Client: The target is the SH2 domain of human tyrosine-protein kinase CSK: WFHGKITREQAERLLYPPETGLFLVRESTNYPGDYTLCVSCDGKVEHYRIMYHASKLSIDEEVYFENLMQLVEHYTSDADGLCTRLIKPK

The starting nanobody is: EVQLLESGGGEVQPGGSLRLSCAASGFTFSRSAMSWYRQAPGKQREWVSTIQVGKPPEYAESVKGRFTISRDNAKNTLYLQMSSLRAEDTAVYYCARLRILYRNDVWVVGEPVWGQGTLVTVKP

Consultant: Every structure and binding outcome here comes from prediction, and nothing is measured.

Client: Numbering each chain sequentially, the first step puts tyrosine in place of the binder's Lys55 in CDR2 and isoleucine in place of Glu111 in CDR3. Is that bad news for predicted binding?

Consultant: Neither original residue has a lasting contact, and the prediction is neither good nor bad. The replacements also fail to engage the target, so the starting nanobody remains our working design.

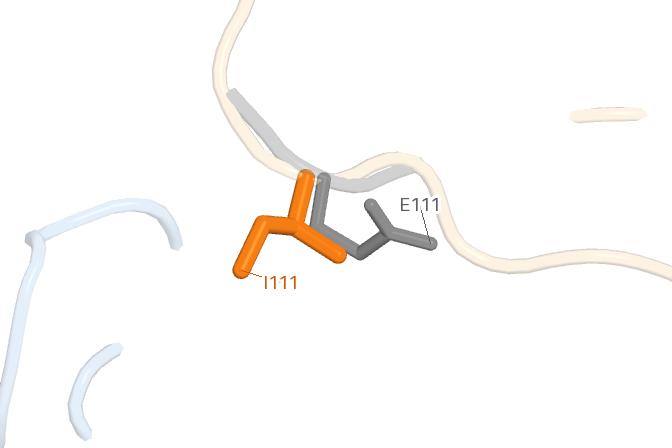
Isoleucine (orange) in place of Glu111 (gray), with no target residue, blue in other close-ups, near enough to draw. Here and below, any dashes link polar atoms that lie close in one sampled model; the description keeps to bonds found in a majority of the models.

Client: Do serine in place of Ala33 in CDR1, isoleucine in place of Leu101 and aspartate in place of Tyr102, both in CDR3, strengthen or weaken the modelled complex?

Consultant: Ala33 grazes target Glu62, and Leu101 rests against target Tyr48, Ile59 and Gly81. Tyr102 lies against and hydrogen-bonds to target Tyr31 and Arg49. The substitutions weaken the modelled complex. No reliable pose emerges; losing the aromatic ring is a plausible cause, though it is not isolated.

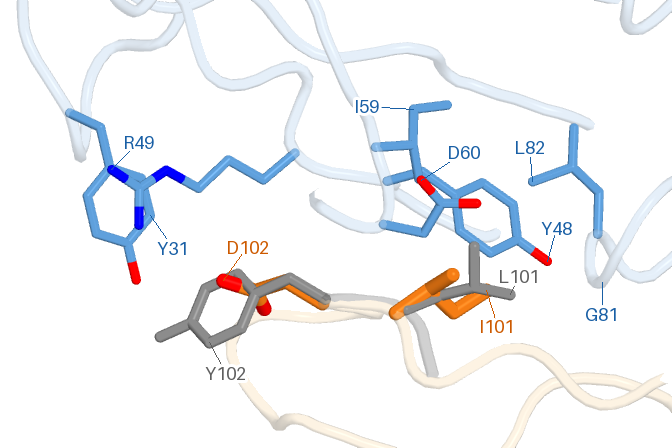
Aspartate in place of Tyr102 and isoleucine in place of Leu101, near target Tyr31, Tyr48 and Arg49.

Client: Could asparagine in place of Arg99, isoleucine in place of Leu101 and isoleucine in place of Glu111, all in CDR3, give a tighter predicted hold?

Consultant: Arg99 salt-bridges target Asp80 and touches Gly81, Leu101 covers the target's Tyr48 patch, and Glu111 is free. Yes, a tighter hold is predicted, and this becomes the working design. Asn99 hydrogen-bonds to target Asp60 and the Asp80 backbone, while Ile101 keeps leucine's partners. Ile111 pairs backbones with target Gly81 and leans on Cys83. It made no such contacts earlier, so its fit probably depends on the surrounding loop.

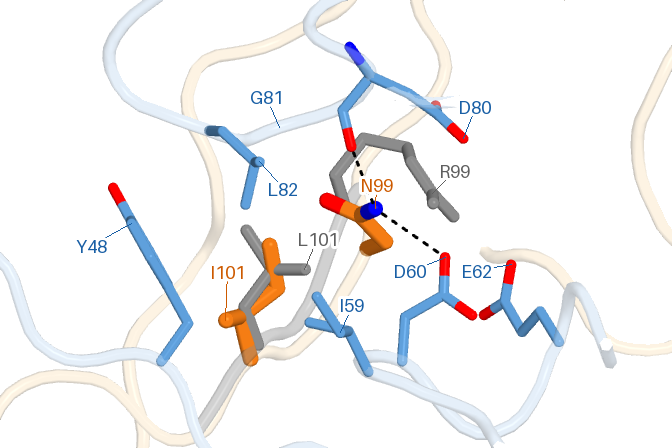
Isoleucine in place of Leu101 and asparagine in place of Arg99, near target Tyr48, Asp60 and Asp80.

Client: My colleague expects poorer binding with serine in place of Arg31 in CDR1, arginine in place of Asn99 and glycine in place of Asp105 in CDR3. Is that true?

Consultant: Arg31 hydrogen-bonds to target Glu61 and Tyr64, Asn99 links target Asp60 and Asp80, and Asp105 salt-bridges target Arg8. Yes, predicted binding is far poorer. There is no dependable pose, and with several polar contacts disturbed together, this step cannot assign blame.

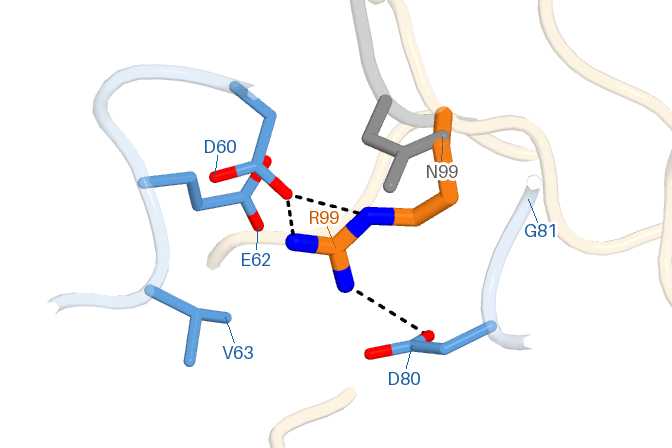
Arginine in place of Asn99, near target Asp60, Glu62 and Asp80.

Client: May I ask whether methionine in place of Ala33, with glycine in place of Asp105, is bad news in the predictions?

Consultant: Ala33 now has no regular partner, while Asp105 pairs with target Arg8. No, the prediction is slightly good news, and both are kept. Met33 just brushes target Glu62, and Gly105 gives up the salt bridge, which therefore seems dispensable. These contacts do not explain the gain.

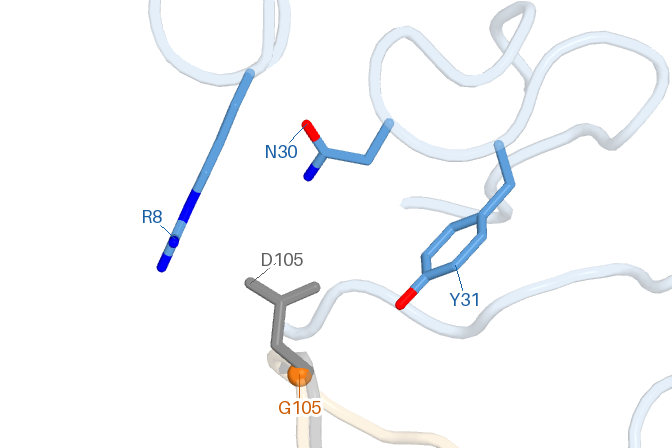
Glycine in place of Asp105, near target Arg8, Asn30 and Tyr31.

Client: Do arginine in place of Asn99 and glutamine in place of Ile111 strengthen or weaken the computed complex?

Consultant: Asn99 holds target Asp60 and Asp80, and Ile111 meets target Gly81 and Cys83. The pair greatly weakens the computed complex, leaving no trustworthy pose. One or both positions probably anchor CDR3 to these target loops.

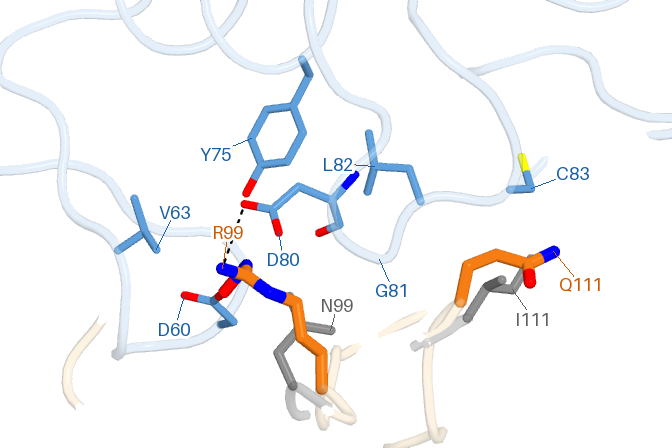
Arginine in place of Asn99 and glutamine in place of Ile111, near target Asp60, Asp80 and Cys83.

Client: Could arginine in place of Gln52, in CDR2, tighten the predicted hold?

Consultant: Gln52 makes no consistent contact. Yes, the predicted hold is slightly tighter, and Arg52 joins the working design. It forms a salt bridge with target Glu62, a sensible match for this acidic loop. Binder Ser32 loses its hydrogen bond to that glutamate, which may limit the benefit.

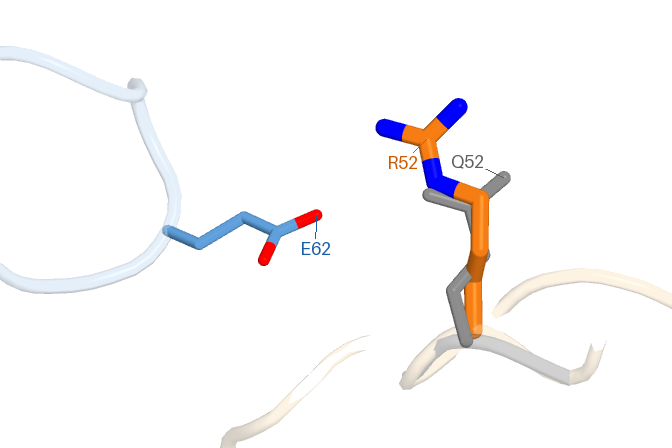
Arginine in place of Gln52, near target Glu62, with the old binder overlaid on the new pose.

Client: Is my colleague justified in expecting poorer binding from threonine in place of Arg31 and tyrosine in place of Lys55?

Consultant: Arg31 by now only skims target Glu62, and Lys55 has no partner. Yes, predicted binding is poorer. Thr31 hydrogen-bonds to the Glu62 backbone and Tyr55 stays free, but Ile111 slips off target Cys83 and binder Glu1 nears the similarly charged target Asp78. Those shifts may contribute.

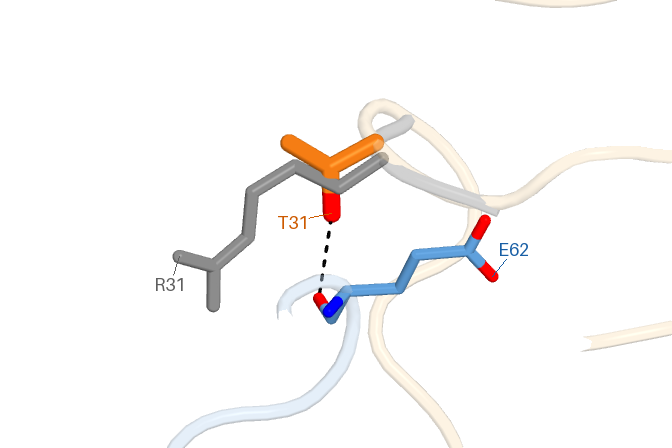
Threonine in place of Arg31, near target Glu62, with the old binder overlaid on the new pose.

Client: Is tyrosine in place of Lys55, on its own, bad news for predicted binding?

Consultant: Lys55 still lacks a stable contact. No, the prediction is neither good nor bad, and lysine stays. Tyrosine finds no partner either, suggesting that the previous loss involves Thr31 or the combination.

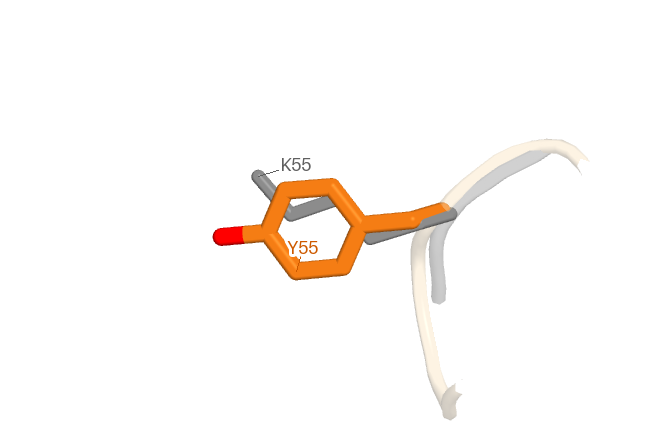
Tyrosine in place of Lys55, with the old binder overlaid and no target residue near enough to draw.

Client: Does arginine in place of Asn99 alone strengthen or weaken the modelled complex?

Consultant: Asn99 nestles against target Asp60, hydrogen-bonding to it and to the Asp80 backbone. Arginine weakens the modelled complex greatly, despite forming salt bridges with target Asp60, Glu62 and Asp80. Meanwhile, Tyr102 loses its packing against target Tyr31, and Ile111 against target Cys83. The longer side chain probably unsettles CDR3, so fit appears to matter more here than opposite charge.

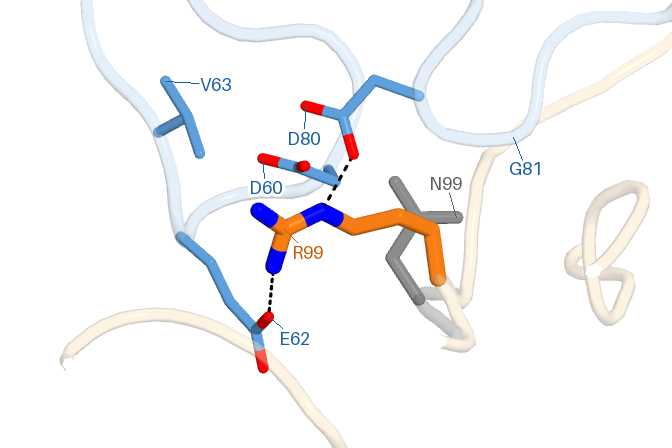
Arginine in place of Asn99, beside target Asp60, Glu62 and Asp80.

Client: Could threonine in place of Arg31, with isoleucine in place of Leu98 in CDR3, give a tighter computed hold?

Consultant: Arg31 grazes target Glu62, and Leu98 has no persistent contact. Yes, the computed hold is tighter, and both carry forward. Thr31 bonds to the Glu62 backbone, and framework Val2 engages target Asp78. Ile98 stays off the target, but its branching near the backbone might shape CDR3. Since threonine fares worse alongside Tyr55, context seems important, and neither substitution earns sole credit.

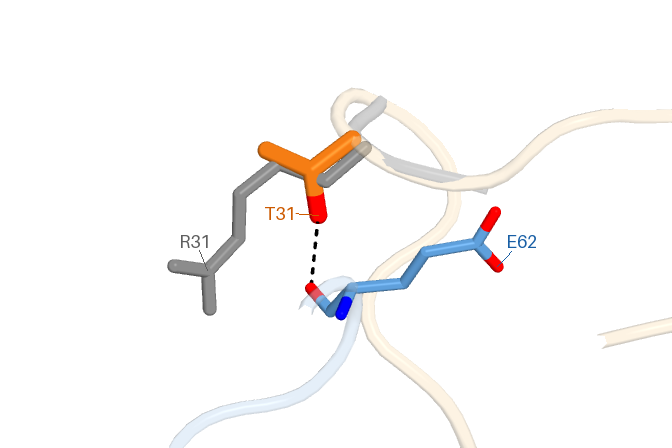
Threonine in place of Arg31, beside target Glu62, with the old binder superposed on the new pose.

Client: My colleague expects arginine in place of Asn99 plus glutamine in place of Ile111 to bind more poorly than this working design. What is your opinion?

Consultant: Asn99 still links target Asp60 and Asp80, and Ile111 meets target Gly81 and Cys83. Your colleague agrees with the prediction, which is far poorer. Arg99 makes its salt bridges and Gln111 keeps the Gly81 backbone bond, but the Cys83 packing disappears. Charge pairing again seems unable to make up for fit.

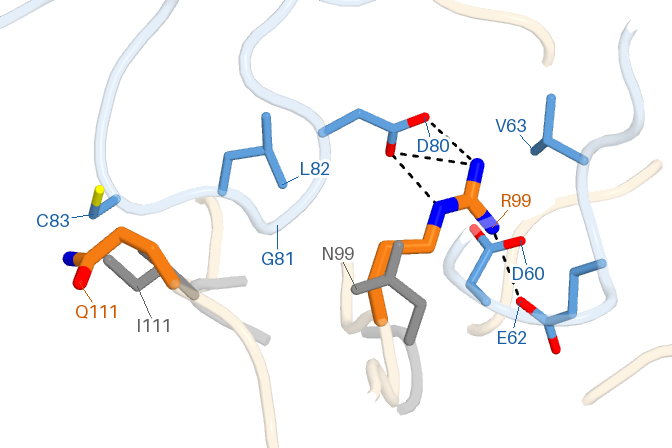
Arginine in place of Asn99 and glutamine in place of Ile111, near target Asp60, Gly81 and Cys83.

Client: Is glutamine in place of Ile111 by itself bad news for predicted binding?

Consultant: Ile111 pairs backbones with target Gly81 and rests its side chain on Cys83. Yes, the prediction is very bad news. Glutamine retains the backbone bond but lies against Gly81 instead of Cys83. A polar amide is probably a poor substitute for a branched hydrocarbon beside that cysteine.

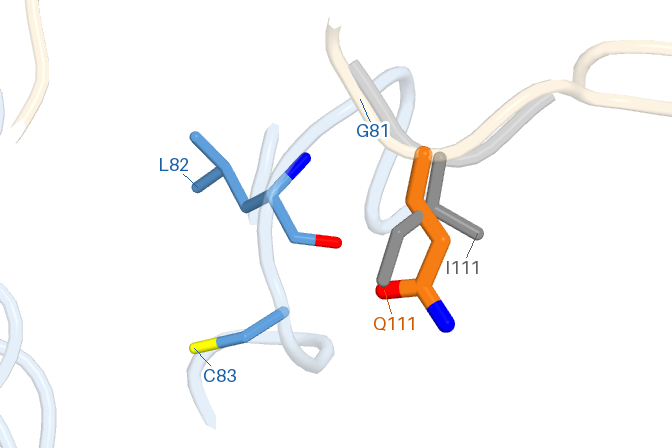
Glutamine in place of Ile111, near target Gly81, Leu82 and Cys83.

Client: In CDR3, do aspartate in place of Asn104 and asparagine in place of Val113 strengthen or weaken the predicted complex?

Consultant: Asn104 hydrogen-bonds to Glu46 and the His47 backbone on a target strand, while Val113 brushes target Asp78 and Asp80. The pair weakens the predicted complex. Asp104 keeps the His47 bonds and salt-bridges target Arg8, but loses Glu46, and Asn113 has no firm contact. Trading a hydrogen-bond donor for a negative charge beside glutamate may hurt, though either substitution could be responsible.

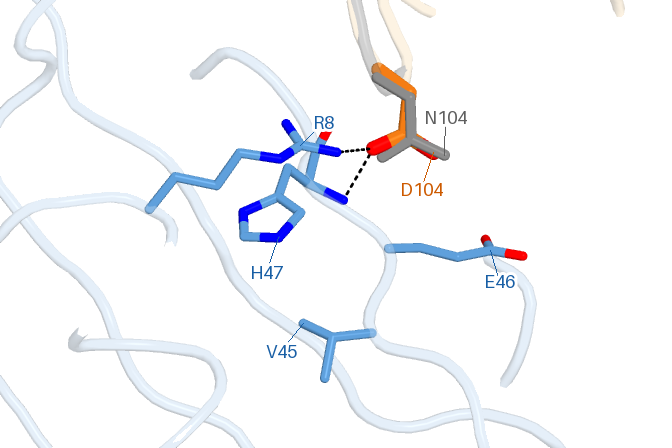
Aspartate in place of Asn104, near target Arg8, Glu46 and His47.

Client: Could alanine in place of Met33 and arginine in place of Asn99 tighten the modelled hold?

Consultant: Met33 makes a backbone hydrogen bond to target Glu62, and Asn99 bonds to target Asp60 and Asp80. No, the modelled hold is far looser. Ala33 scarcely reaches Glu62, and Arg99 again pairs with the acidic cluster. Arginine's earlier showing suggests it could account for the loss, leaving alanine's part uncertain.

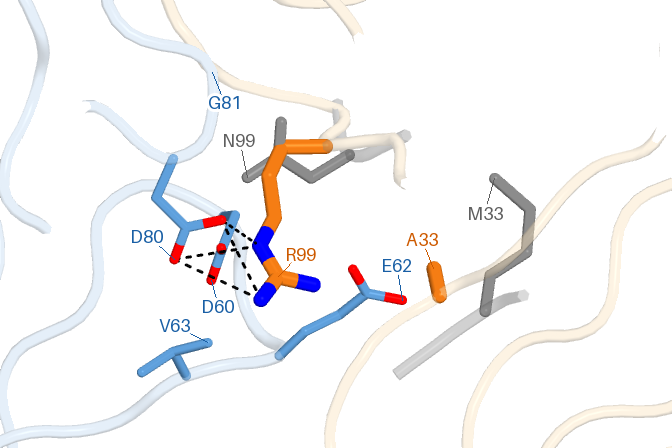
Arginine in place of Asn99 and alanine in place of Met33, near target Asp60, Glu62 and Asp80.

Client: Is serine in place of Thr31 predicted to bind more poorly, as my colleague thinks?

Consultant: Thr31 hydrogen-bonds to the backbone of target Glu62. No, predicted binding is comparable, and threonine stays. Serine makes the same bond, so threonine's extra methyl group seems to add little.

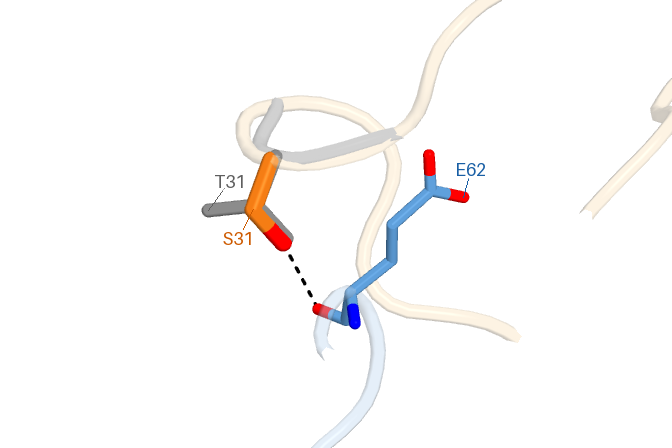
Serine in place of Thr31, near target Glu62.

Client: Are asparagine in place of Ser32 in CDR1 and histidine in place of Trp107 in CDR3 bad news for computed binding?

Consultant: Ser32 lightly contacts target Glu62 and Val63, and Trp107 lies against target Met51. Yes, the computed result is very bad news, with no convincing pose. Histidine offers less nonpolar surface, and asparagine might crowd its neighbours, but their effects cannot be separated.

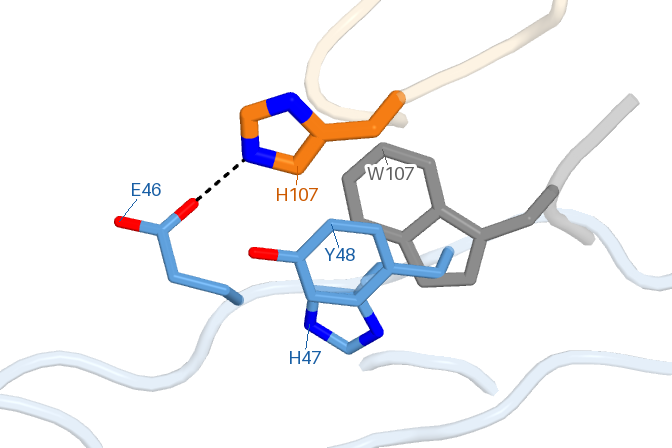
Histidine in place of Trp107, near target Glu46, His47 and Tyr48, with the old binder overlaid.

Client: Does tyrosine in place of Asn99 strengthen or weaken the predicted complex?

Consultant: Asn99 bridges target Asp60 and the Asp80 backbone. Tyrosine weakens the predicted complex greatly, and no credible pose results. Like arginine, it is probably too large for this site.

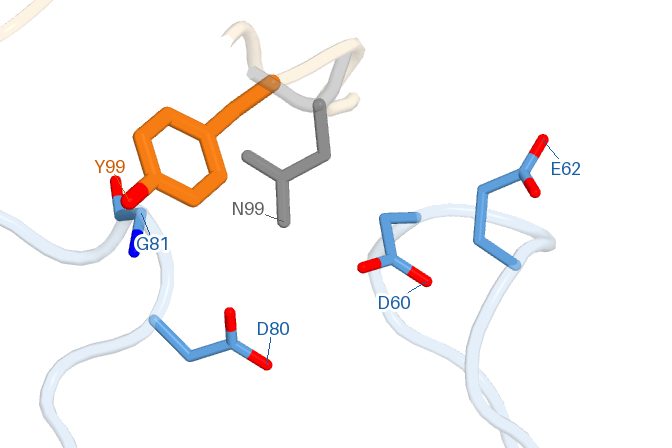
Tyrosine in place of Asn99, near target Asp60, Glu62 and Asp80.

Client: Which design comes out best overall?

Consultant: The working design carrying Thr31, Met33, Arg52, Ile98, Asn99, Ile101, Gly105 and Ile111 is predicted to bind far better than the start, with moderate confidence in its interface. Its sequence is: EVQLLESGGGEVQPGGSLRLSCAASGFTFSTSMMSWYRQAPGKQREWVSTIRVGKPPEYAESVKGRFTISRDNAKNTLYLQMSSLRAEDTAVYYCARINIIYRNGVWVVGIPVWGQGTLVTVKP

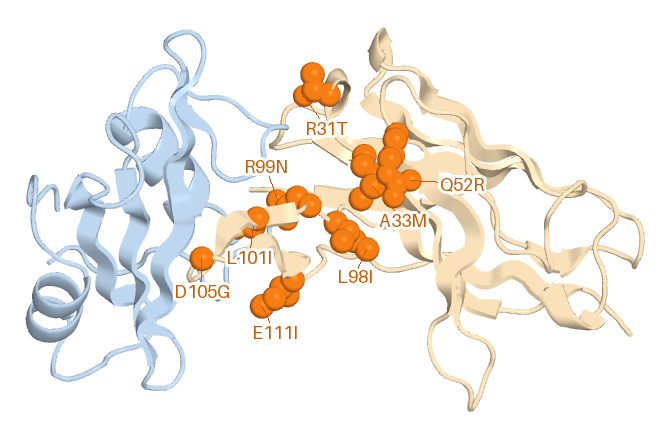
The whole final complex, with the target pale blue, the binder pale orange and the changed side chains as orange spheres.

Client: What does this target want from a binder?

Consultant: The predictions favor a closely fitting CDR3. The clearest preferences are compact, polar Asn99 between target Asp60 and Asp80, and hydrophobic Ile111 against target Cys83. Aliphatic Ile101 covers target Tyr48 and Ile59, while Arg97 and Arg103, never varied, pair with target acids.

Combined substitutions suggest keeping aromatic Tyr102 against target Tyr31 and Arg49, aromatic Trp107 against target Met51, and neutral Asn104 beside target Glu46. In CDR1, a small hydroxyl side chain at 31 suits the target's Glu62 backbone, at least alongside Ile98. Arg52 brings a slight predicted gain, though its salt bridge does not persist.

The predictions argue against bulky residues at binder position 99, even when they add salt bridges, against glutamine at 111 and, less certainly, against aspartate at 102 or 104.